# Mutations in a helical minibinder against a Neisseria HRDC domain-containing protein

The target is an HRDC domain-containing protein from Neisseria, and the sequence used here may cover only one domain. The site comprises several helical segments and an adjoining loop, against which the 74-residue binder lays two helices.

Target sequence: PSENANENISDGLTSERDKIMWQTLTAWRGKQAQTEGVALSKILSDDTLLDLIRLTPETDLDLQGVHGLGQVRIGRYATDILSVCYPFSDSLEDEAVSTRKLMRELLEWCTKTARIEDIEQHRIFSKVTLRAIAAKKPRTMAALAEIHGVGEEKLAKYGETVLEIVEEFLI

Starting binder sequence: PSSLSSSEEEEEEEEDLKLLRALFSISSERLRRFLERNPGNDEGAERAAFFAKFLFRAIRLLVEIMAERRAARR

Modelled complex:
């Protein structure tokens, strides 16, 4: 039987949102284990629950490929898992409006910077690249670097400023 | 035999209620902010209703878990 201390794992989570999800998922898992007469890990492991929190799935498709969730477990538990996770997902954000607002901020910065440096705006970032940044909302240099059109030179020159704009927008 | 004292049962119920309040509070705040950004928007109202449906299911799930705990302690 699994006797791991849930409170220690919860201490590794940084946001109140993640802690609430953890507490709710573990309560649900406890109920399922009791109902089925099995150990907690036979329902879902701690690592799987942490992955679900990080992923914050909205649909059955989001659950495919999650470590510890095969088709049998998805079929059995998806409704409950999604019910717990969905209220914390980005589903409620108006992604089209949010992306458009951030795109406007990035373009404004980009235009201002182009004027200061006396170059064309697209030489800093193309509008396609800015739209991708606005949609992805990267929070780290690594995430920003993954976006097409963001090369090493642009990352070194503008990366910190772009991340600051995104971070200020997400507050 | 009974494994929880009266004091421990009250503490566990308090923690359960705290979790339920926290779930409702953080989710309601997200819904409130969304509605403020989308006043008079039919599409926004539909998304809010869909979100509320899932929030209600999560709350119901927790309430059922807590009710089963209380029944087991009787």
């Amino acid at each position: 039987p699994s006797e791991n201390a849930n409170e220690n794992i919860s201490d590794g989570l940084t946001s109140e949102r993640d802690k609430i999800m953890w507490q709710t998922l573990t309560a649900w898992r406890g109920k399922q284990a009791q109902t089925e007469g099995v150990a907690l890990s036979k329902i879902l492991s701690d690592d799987t629950l942490l992955d679900l929190i990080r992923l914050t799935p909205e649909t059955d498709l989001d659950l495919q490929g999650v470590h510890g969730l095969g088709q049998v477990r998805i079929g059995r538990y998806a409704t409950d898992i999604l019910s717990v996770c969905y209220p914390f997902s980005d589903s409620l954000e108006d992604e089209a409006v949010s992306t458009r607002k951030l795109m406007r901020e990035l373009l404004e910065w980009c235009t201002k910077t182009a004027r200061i440096e006396d170059i064309e705006q697209h030489r800093i970032f193309s509008k396609v690249t800015l739209r991708a940044i606005a949609a992805k909302k990267p929070r780290t240099m690594a995430a920003l670097a993954e976006i097409h059109g963001v090369g090493e030179e642009k990352l070194a020159k503008y990366g910190e400023t772009v991340l600051e704009i995104v971070e200020e927008f997400l507050i | 035999p009974s494994s929880l004292s009266s004091s421990e049962e009250e503490e566990e119920e308090e923690e359960d209620l705290k979790l339920l309040r926290a779930l409702f509070s953080i989710s309601s705040e997200r819904l409130r902010r969304f509605l403020e950004r989308n006043p008079g928007n039919d599409e926004g109202a539909e998304r809010a209703a869909f979100f509320a449906k899932f929030l209600f299911r999560a709350i119901r799930l927790l309430v059922e878990i807590m009710a089963e705990r209380r029944a087991a302690r009787r």

At the start, binder helix 1 lies over target Ile20 and Phe88 and reaches the loop at Leu92. Helix 2 runs from that loop past target Tyr86 and Pro87 to Trp28 and Lys31.

All structures, and all gains, losses and unchanged outcomes, are computed rather than measured. Each trial mutates the best design so far, called the parent, and is compared with it.

## Trial 1: A22V

A22V is predicted to bind worse. In helix 1, both alanine and valine rest against target Ile20, but with valine present, binder Ile26 loses its packing on target Ile20 and Phe88. The branched side chain may disturb the fit one helical turn away.

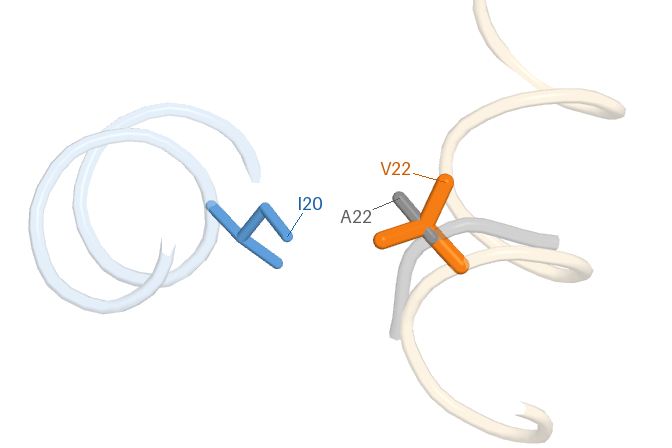
Binder mutation A22V beside target Ile20, with the old side chain in gray, the new one in orange and target residues in blue. In every panel, a dashed line is a polar contact in that particular model; only those that persist from model to model count as bonds in the text.

## Trial 2: L19N+R47K

L19N+R47K is predicted to be damaging. In helix 1, binder Asn19 retains leucine's contact with target Ile20 and trades packing on Gln23 for a hydrogen bond to Thr24. In helix 2, binder Lys47 only grazes the target loop, whereas arginine hydrogen-bonds to the backbone of Glu93 there. Binder Ile26 also leaves target Ile20, and binder Arg37 loses its salt bridge to target Glu93. The new hydrogen bond apparently cannot offset these losses.

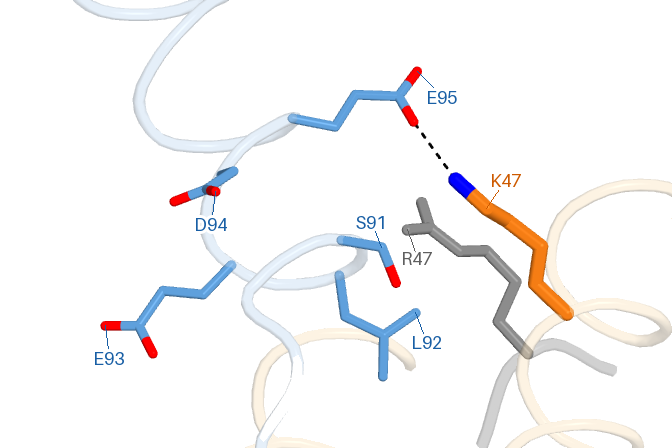
R47K beside the target segment from Ser91 to Glu95.

## Trial 3: L23M+F51M+L61W

With L23M+F51M+L61W, the design is predicted to bind far worse. It cannot be placed reliably on the target, so its contacts are unknown. In the parent, binder Leu23 meets target Ile20 and Phe88, binder Phe51 meets target Tyr86, Pro87 and Leu92, and binder Leu61 meets target Trp28 and Asp80. Flexible methionines may fill their sites poorly, or tryptophan may be too bulky.

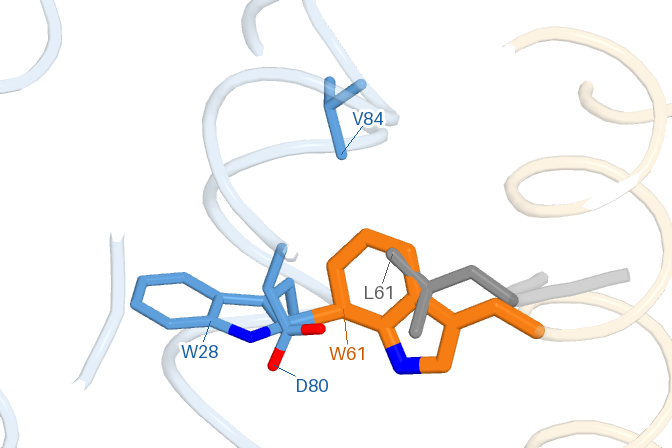
L61W with target Trp28, Asp80 and Val84.

## Trial 4: I65L

The I65L variant is predicted to bind worse. Binder Ile65, late in helix 2, lies against target Ala27, Trp28 and Lys31, and leucine gives up Ala27. Distant contacts also rearrange: binder Asp16 gains a salt bridge to target Lys31, binder Leu19 moves from target Ile20 to Thr24, and binder Ile26 leaves target Phe88. Because the two side chains are isomers, shape probably matters here beyond hydrophobicity.

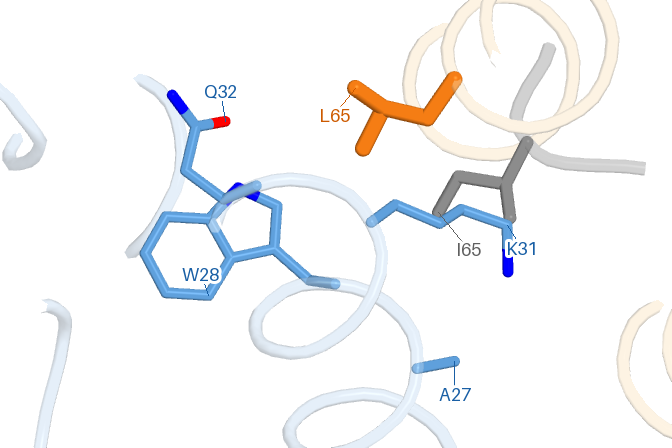
I65L with target Ala27, Trp28, Lys31 and Gln32.

## Trial 5: F50Y+R57H+L62F

F50Y+R57H+L62F is predicted to be severely damaging. In the parent's helix 2, Phe50, Arg57 and Leu62 contact target Tyr86, Ser83 and Thr24, respectively. The variant yields no dependable model of the complex. A rigid ring replacing binder Leu62 could crowd the target helix, but any of the mutations may be responsible.

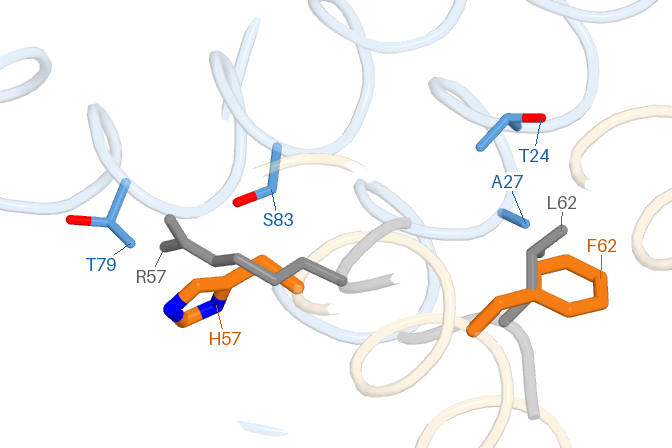
R57H and L62F with target Thr24, Ala27, Thr79 and Ser83.

## Trial 6: E64K

E64K is predicted to be tolerated, with essentially no change. Binder Glu64 in helix 2 only brushes target Lys31, and lysine finds no lasting partner, although binder Ile26 loses contact with target Phe88. Indifference to a charge reversal suggests a peripheral position. The starting design remains the parent.

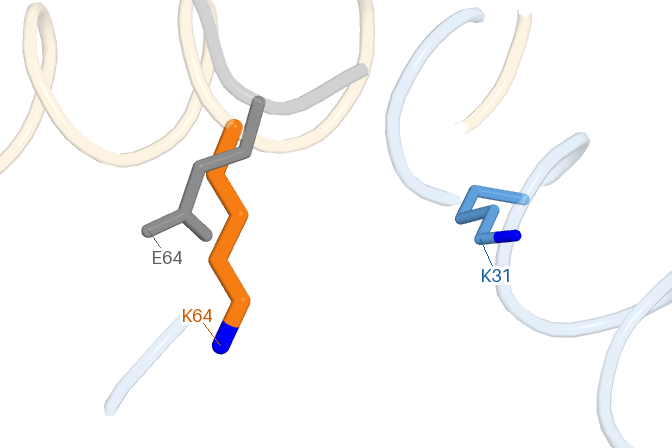
E64K near target Lys31.

## Trial 7: R30K

R30K is predicted to bind better. Binder Arg30 in helix 1 hydrogen-bonds to the backbone of target Pro87 and Ser89 and leans on Phe88. Lysine preserves those bonds and bonds to the backbone of target Phe88 instead of packing against that residue. Its compact ammonium group may suit the carbonyls exposed where the target helix ends. Binder Ile26 again loses target Phe88, so that loss need not be costly. R30K is carried forward.

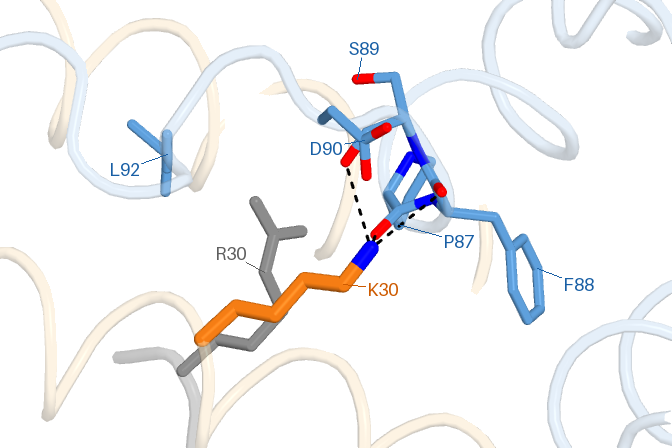
R30K with target Pro87, Phe88, Ser89, Asp90 and Leu92.

## Trial 8: R47W+L55F+A58D

Much worse binding is predicted for R47W+L55F+A58D, and its position on the target is uncertain. In the parent's helix 2, Arg47 now hydrogen-bonds to the backbone of target Ser91, while binder Leu55 touches target Pro87 and binder Ala58 sits near target Ser83, Val84 and Pro87. Placing a charged aspartate beside valine and proline is plausibly costly, though either new aromatic ring could also interfere.

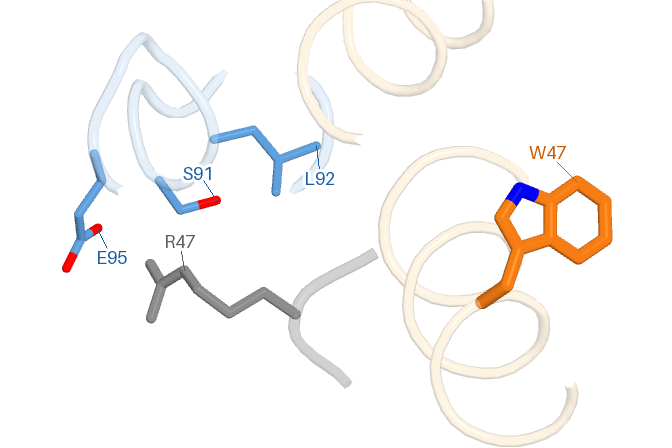
R47W with target Ser91, Leu92 and Glu95, the variant superimposed on the parent's pose.

## Trial 9: N41S+R47K+F54A

N41S+R47K+F54A is predicted to be damaging. Position 41, in the binder's loop, makes no persistent target contact with either side chain. Binder Lys47 lies against target Ser91 and Leu92 but lacks arginine's backbone hydrogen bond. Binder Phe54 spans target Leu82, Ser83 and Tyr86, of which alanine reaches only Tyr86. Both the lost ring surface and the lost bond may contribute.

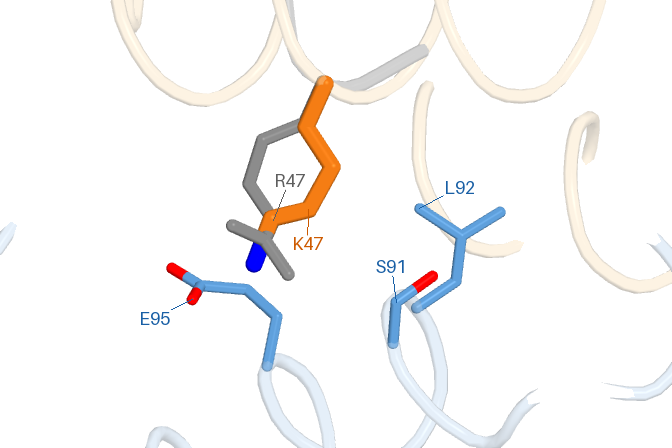
R47K with target Ser91, Leu92 and Glu95, the parent superimposed on the variant's pose.

## Trial 10: A22L+I26P+E64R

The A22L+I26P+E64R variant is predicted to bind far worse, and no trustworthy bound arrangement emerges. In the parent, binder Ala22 touches target Ile20, binder Ile26 touches target Arg17 and Ile20, and binder Glu64 is marginal. Proline is a likely culprit because it interrupts helical hydrogen bonding, but extra bulk at binder position 22 is also suspect after trial 1.

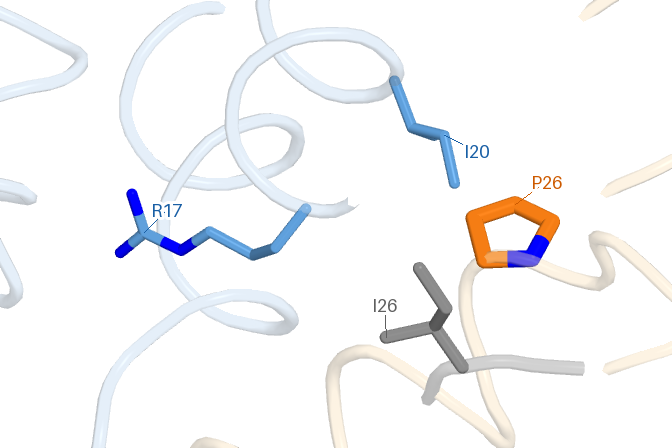
I26P with target Arg17 and Ile20, the variant overlaid on the parent's pose.

## Trial 11: L23V+A58L+E68F

L23V+A58L+E68F is predicted to be advantageous. Binder Val23 keeps leucine's contact with target Phe88. Binder Leu58 settles against target Val84 and Pro87, which alanine scarcely reaches, while binder Leu55 draws away from that proline. Near the end of helix 2, binder Phe68 turns a glancing contact into packing along target Lys31 and Gln34, whose methylene groups offer nonpolar surface. Fuller packing at binder positions 58 and 68 may explain the gain, although no mutation is isolated. All three pass into the parent.

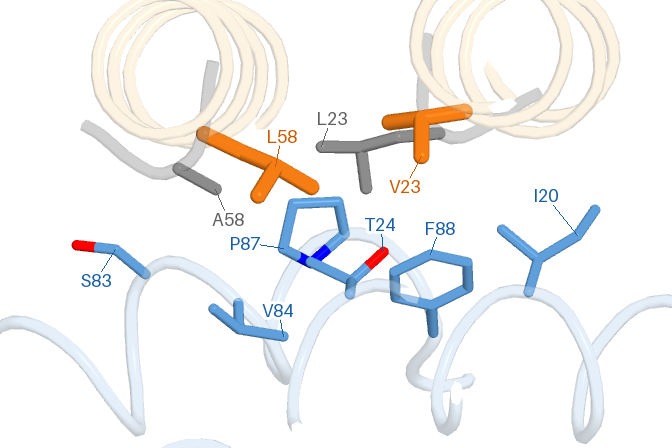
A58L and L23V with target Ile20, Thr24, Ser83, Val84, Pro87 and Phe88.

## Trial 12: F51L

F51L is predicted to be severely damaging. Binder Phe51 in helix 2 bridges target Tyr86, Pro87 and Leu92, whereas leucine merely skims Leu92. Binder Phe34 also loses target Leu92, and binder Lys30 loses its bond to the target Phe88 backbone. New packing of binder Lys30 and Leu55 on target Pro87 does not compensate. The ring appears to anchor the binder where the target helix meets the loop.

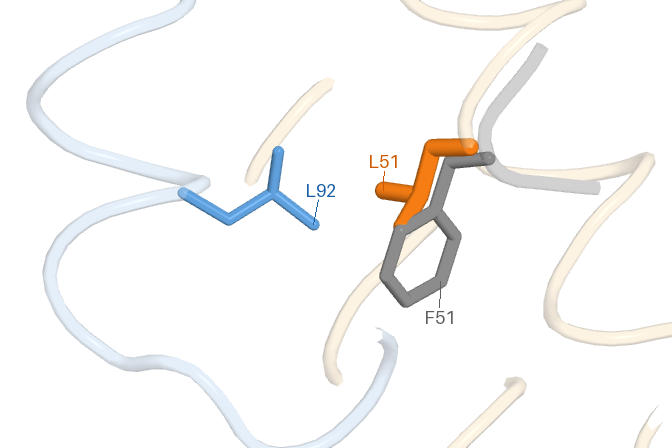
F51L with target Leu92, the parent overlaid on the variant's pose.

## Trial 13: I26F

I26F is predicted to bind about as well as the parent. Binder Ile26 here touches only target Ile20, and phenylalanine extends to Arg17 and Phe88 as well. The contacts do not explain why the wider coverage brings no benefit. The mutation is not retained.

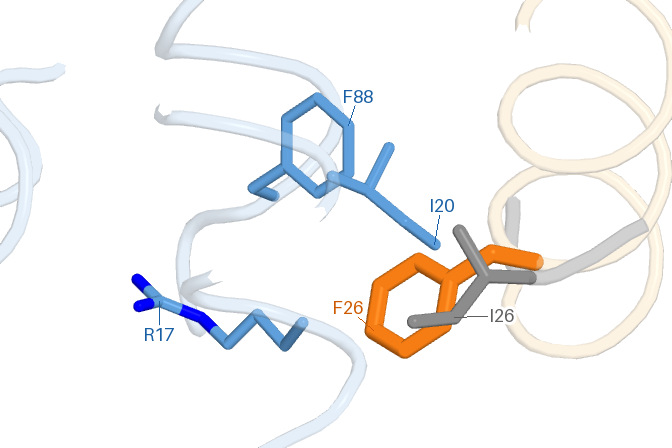
I26F with target Arg17, Ile20 and Phe88.

## Trial 14: F34M+F51Y+L55M

Worse binding is predicted for F34M+F51Y+L55M. Binder Met34 hardly reaches target Leu92, on which phenylalanine rests. Binder Tyr51 keeps target Pro87 and Leu92 and hydrogen-bonds to the Pro87 backbone, but loses Tyr86. Binder position 55 stays marginal. Diminished aromatic packing probably outweighs the added bond.

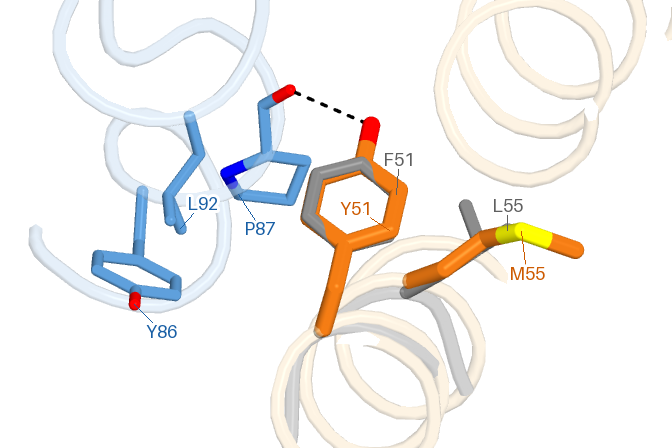
F51Y and L55M with target Tyr86, Pro87 and Leu92, the parent superimposed on the variant's pose.

## Trial 15: I26Y+S27L

With I26Y+S27L, the design is predicted to bind better. Binder Tyr26 covers target Glu16, Arg17 and Phe88 in addition to Ile20. Binder Leu27 lies against target Pro87 and Phe88, where serine only approaches the proline. Binder Val23 gains target Ile20, although binder Lys30 loses its bond to target Phe88 and binder Leu58 leaves target Pro87. Since I26F is neutral, the benefit may come from the leucine, the tyrosine hydroxyl or both together. Both mutations are carried forward.

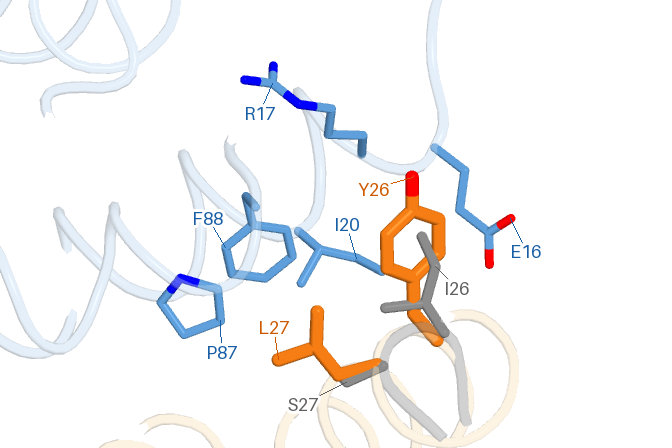
I26Y and S27L with target Glu16, Arg17, Ile20, Pro87 and Phe88.

## Trial 16: F34L

F34L is predicted to be damaging. Binder Phe34, late in helix 1, covers target Leu92, whereas leucine contacts the charged Glu93 instead. Binder Arg33 gains a salt bridge to that glutamate and binder Leu58 regains target Pro87, but neither seems to make up for the ring's hydrophobic contact.

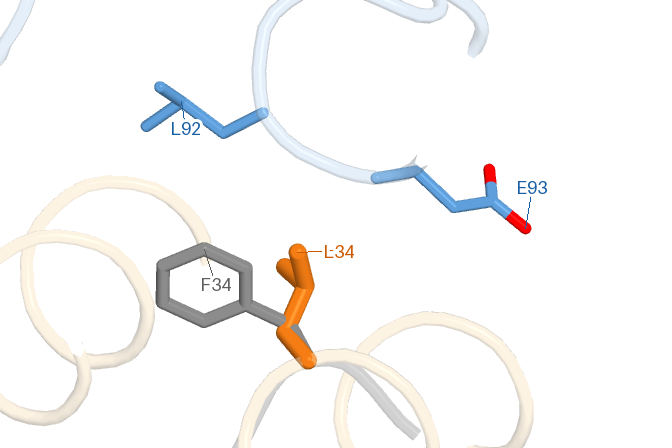
F34L with target Leu92 and Glu93.

## Trial 17: E15R+A72L

E15R+A72L is predicted to be tolerated without clear gain. Binder position 15 in helix 1 has no stable target partner before or after. At the tip of helix 2, binder Leu72 meets target Gln34 more fully than alanine does, and binder Lys30 acquires a salt bridge to target Glu93. These additions at the rim may be too exposed to help, and the parent is kept.

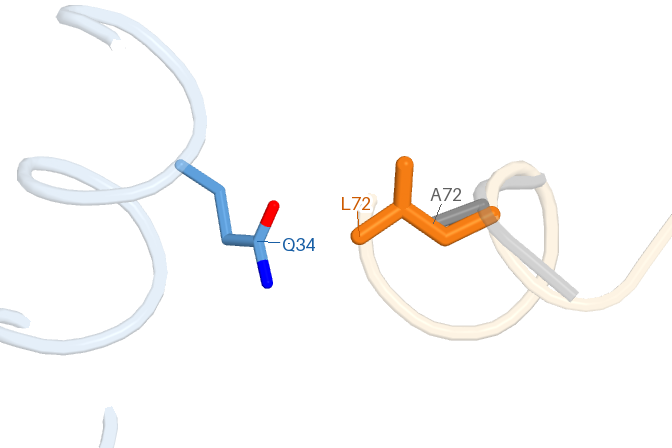
A72L beside target Gln34.

## Final design: L23V+I26Y+S27L+R30K+A58L+E68F

The best design comes from trial 15. It is predicted to bind far better than the starting design, with a confidently modelled interface.

Final binder sequence: PSSLSSSEEEEEEEEDLKLLRAVFSYLSEKLRRFLERNPGNDEGAERAAFFAKFLFRLIRLLVEIMAFRRAARR

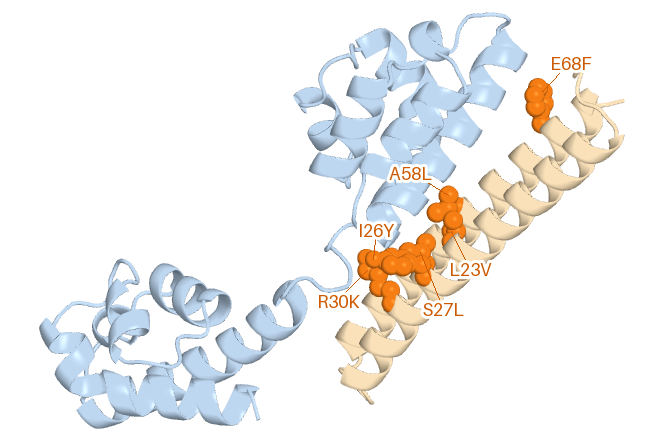
The final complex, with the target in pale blue, the binder in pale orange and side chains that differ from the start as orange spheres.

## What the predictions favor

The predictions favor nonpolar coverage of target Tyr86, Pro87, Phe88 and Leu92. Phenylalanine at binder positions 51 and 34 has direct support, since leucine is predicted to be damaging at either, especially 51. Binder Phe50 and Phe54 add packing on target Tyr86. For the neighboring target backbone, lysine is preferred to arginine at binder position 30. Binder Arg47 also bonds to the loop backbone, though it is never mutated alone.

The favored combinations place binder Val23, Tyr26 and Leu27 over target Ile20, Pro87 and Phe88, binder Leu58 against target Val84, and binder Phe68 along target Lys31 and Gln34. Close fit also seems to matter, with alanine preferred to valine at binder position 22 and isoleucine to leucine at 65.

The predictions argue against shrinking the central aromatic residues, even when a hydrogen bond or salt bridge appears in exchange. Less certainly, because these mutations come in groups, they disfavor proline within helix 1, aspartate at binder position 58 and large rings at binder positions 61 and 62.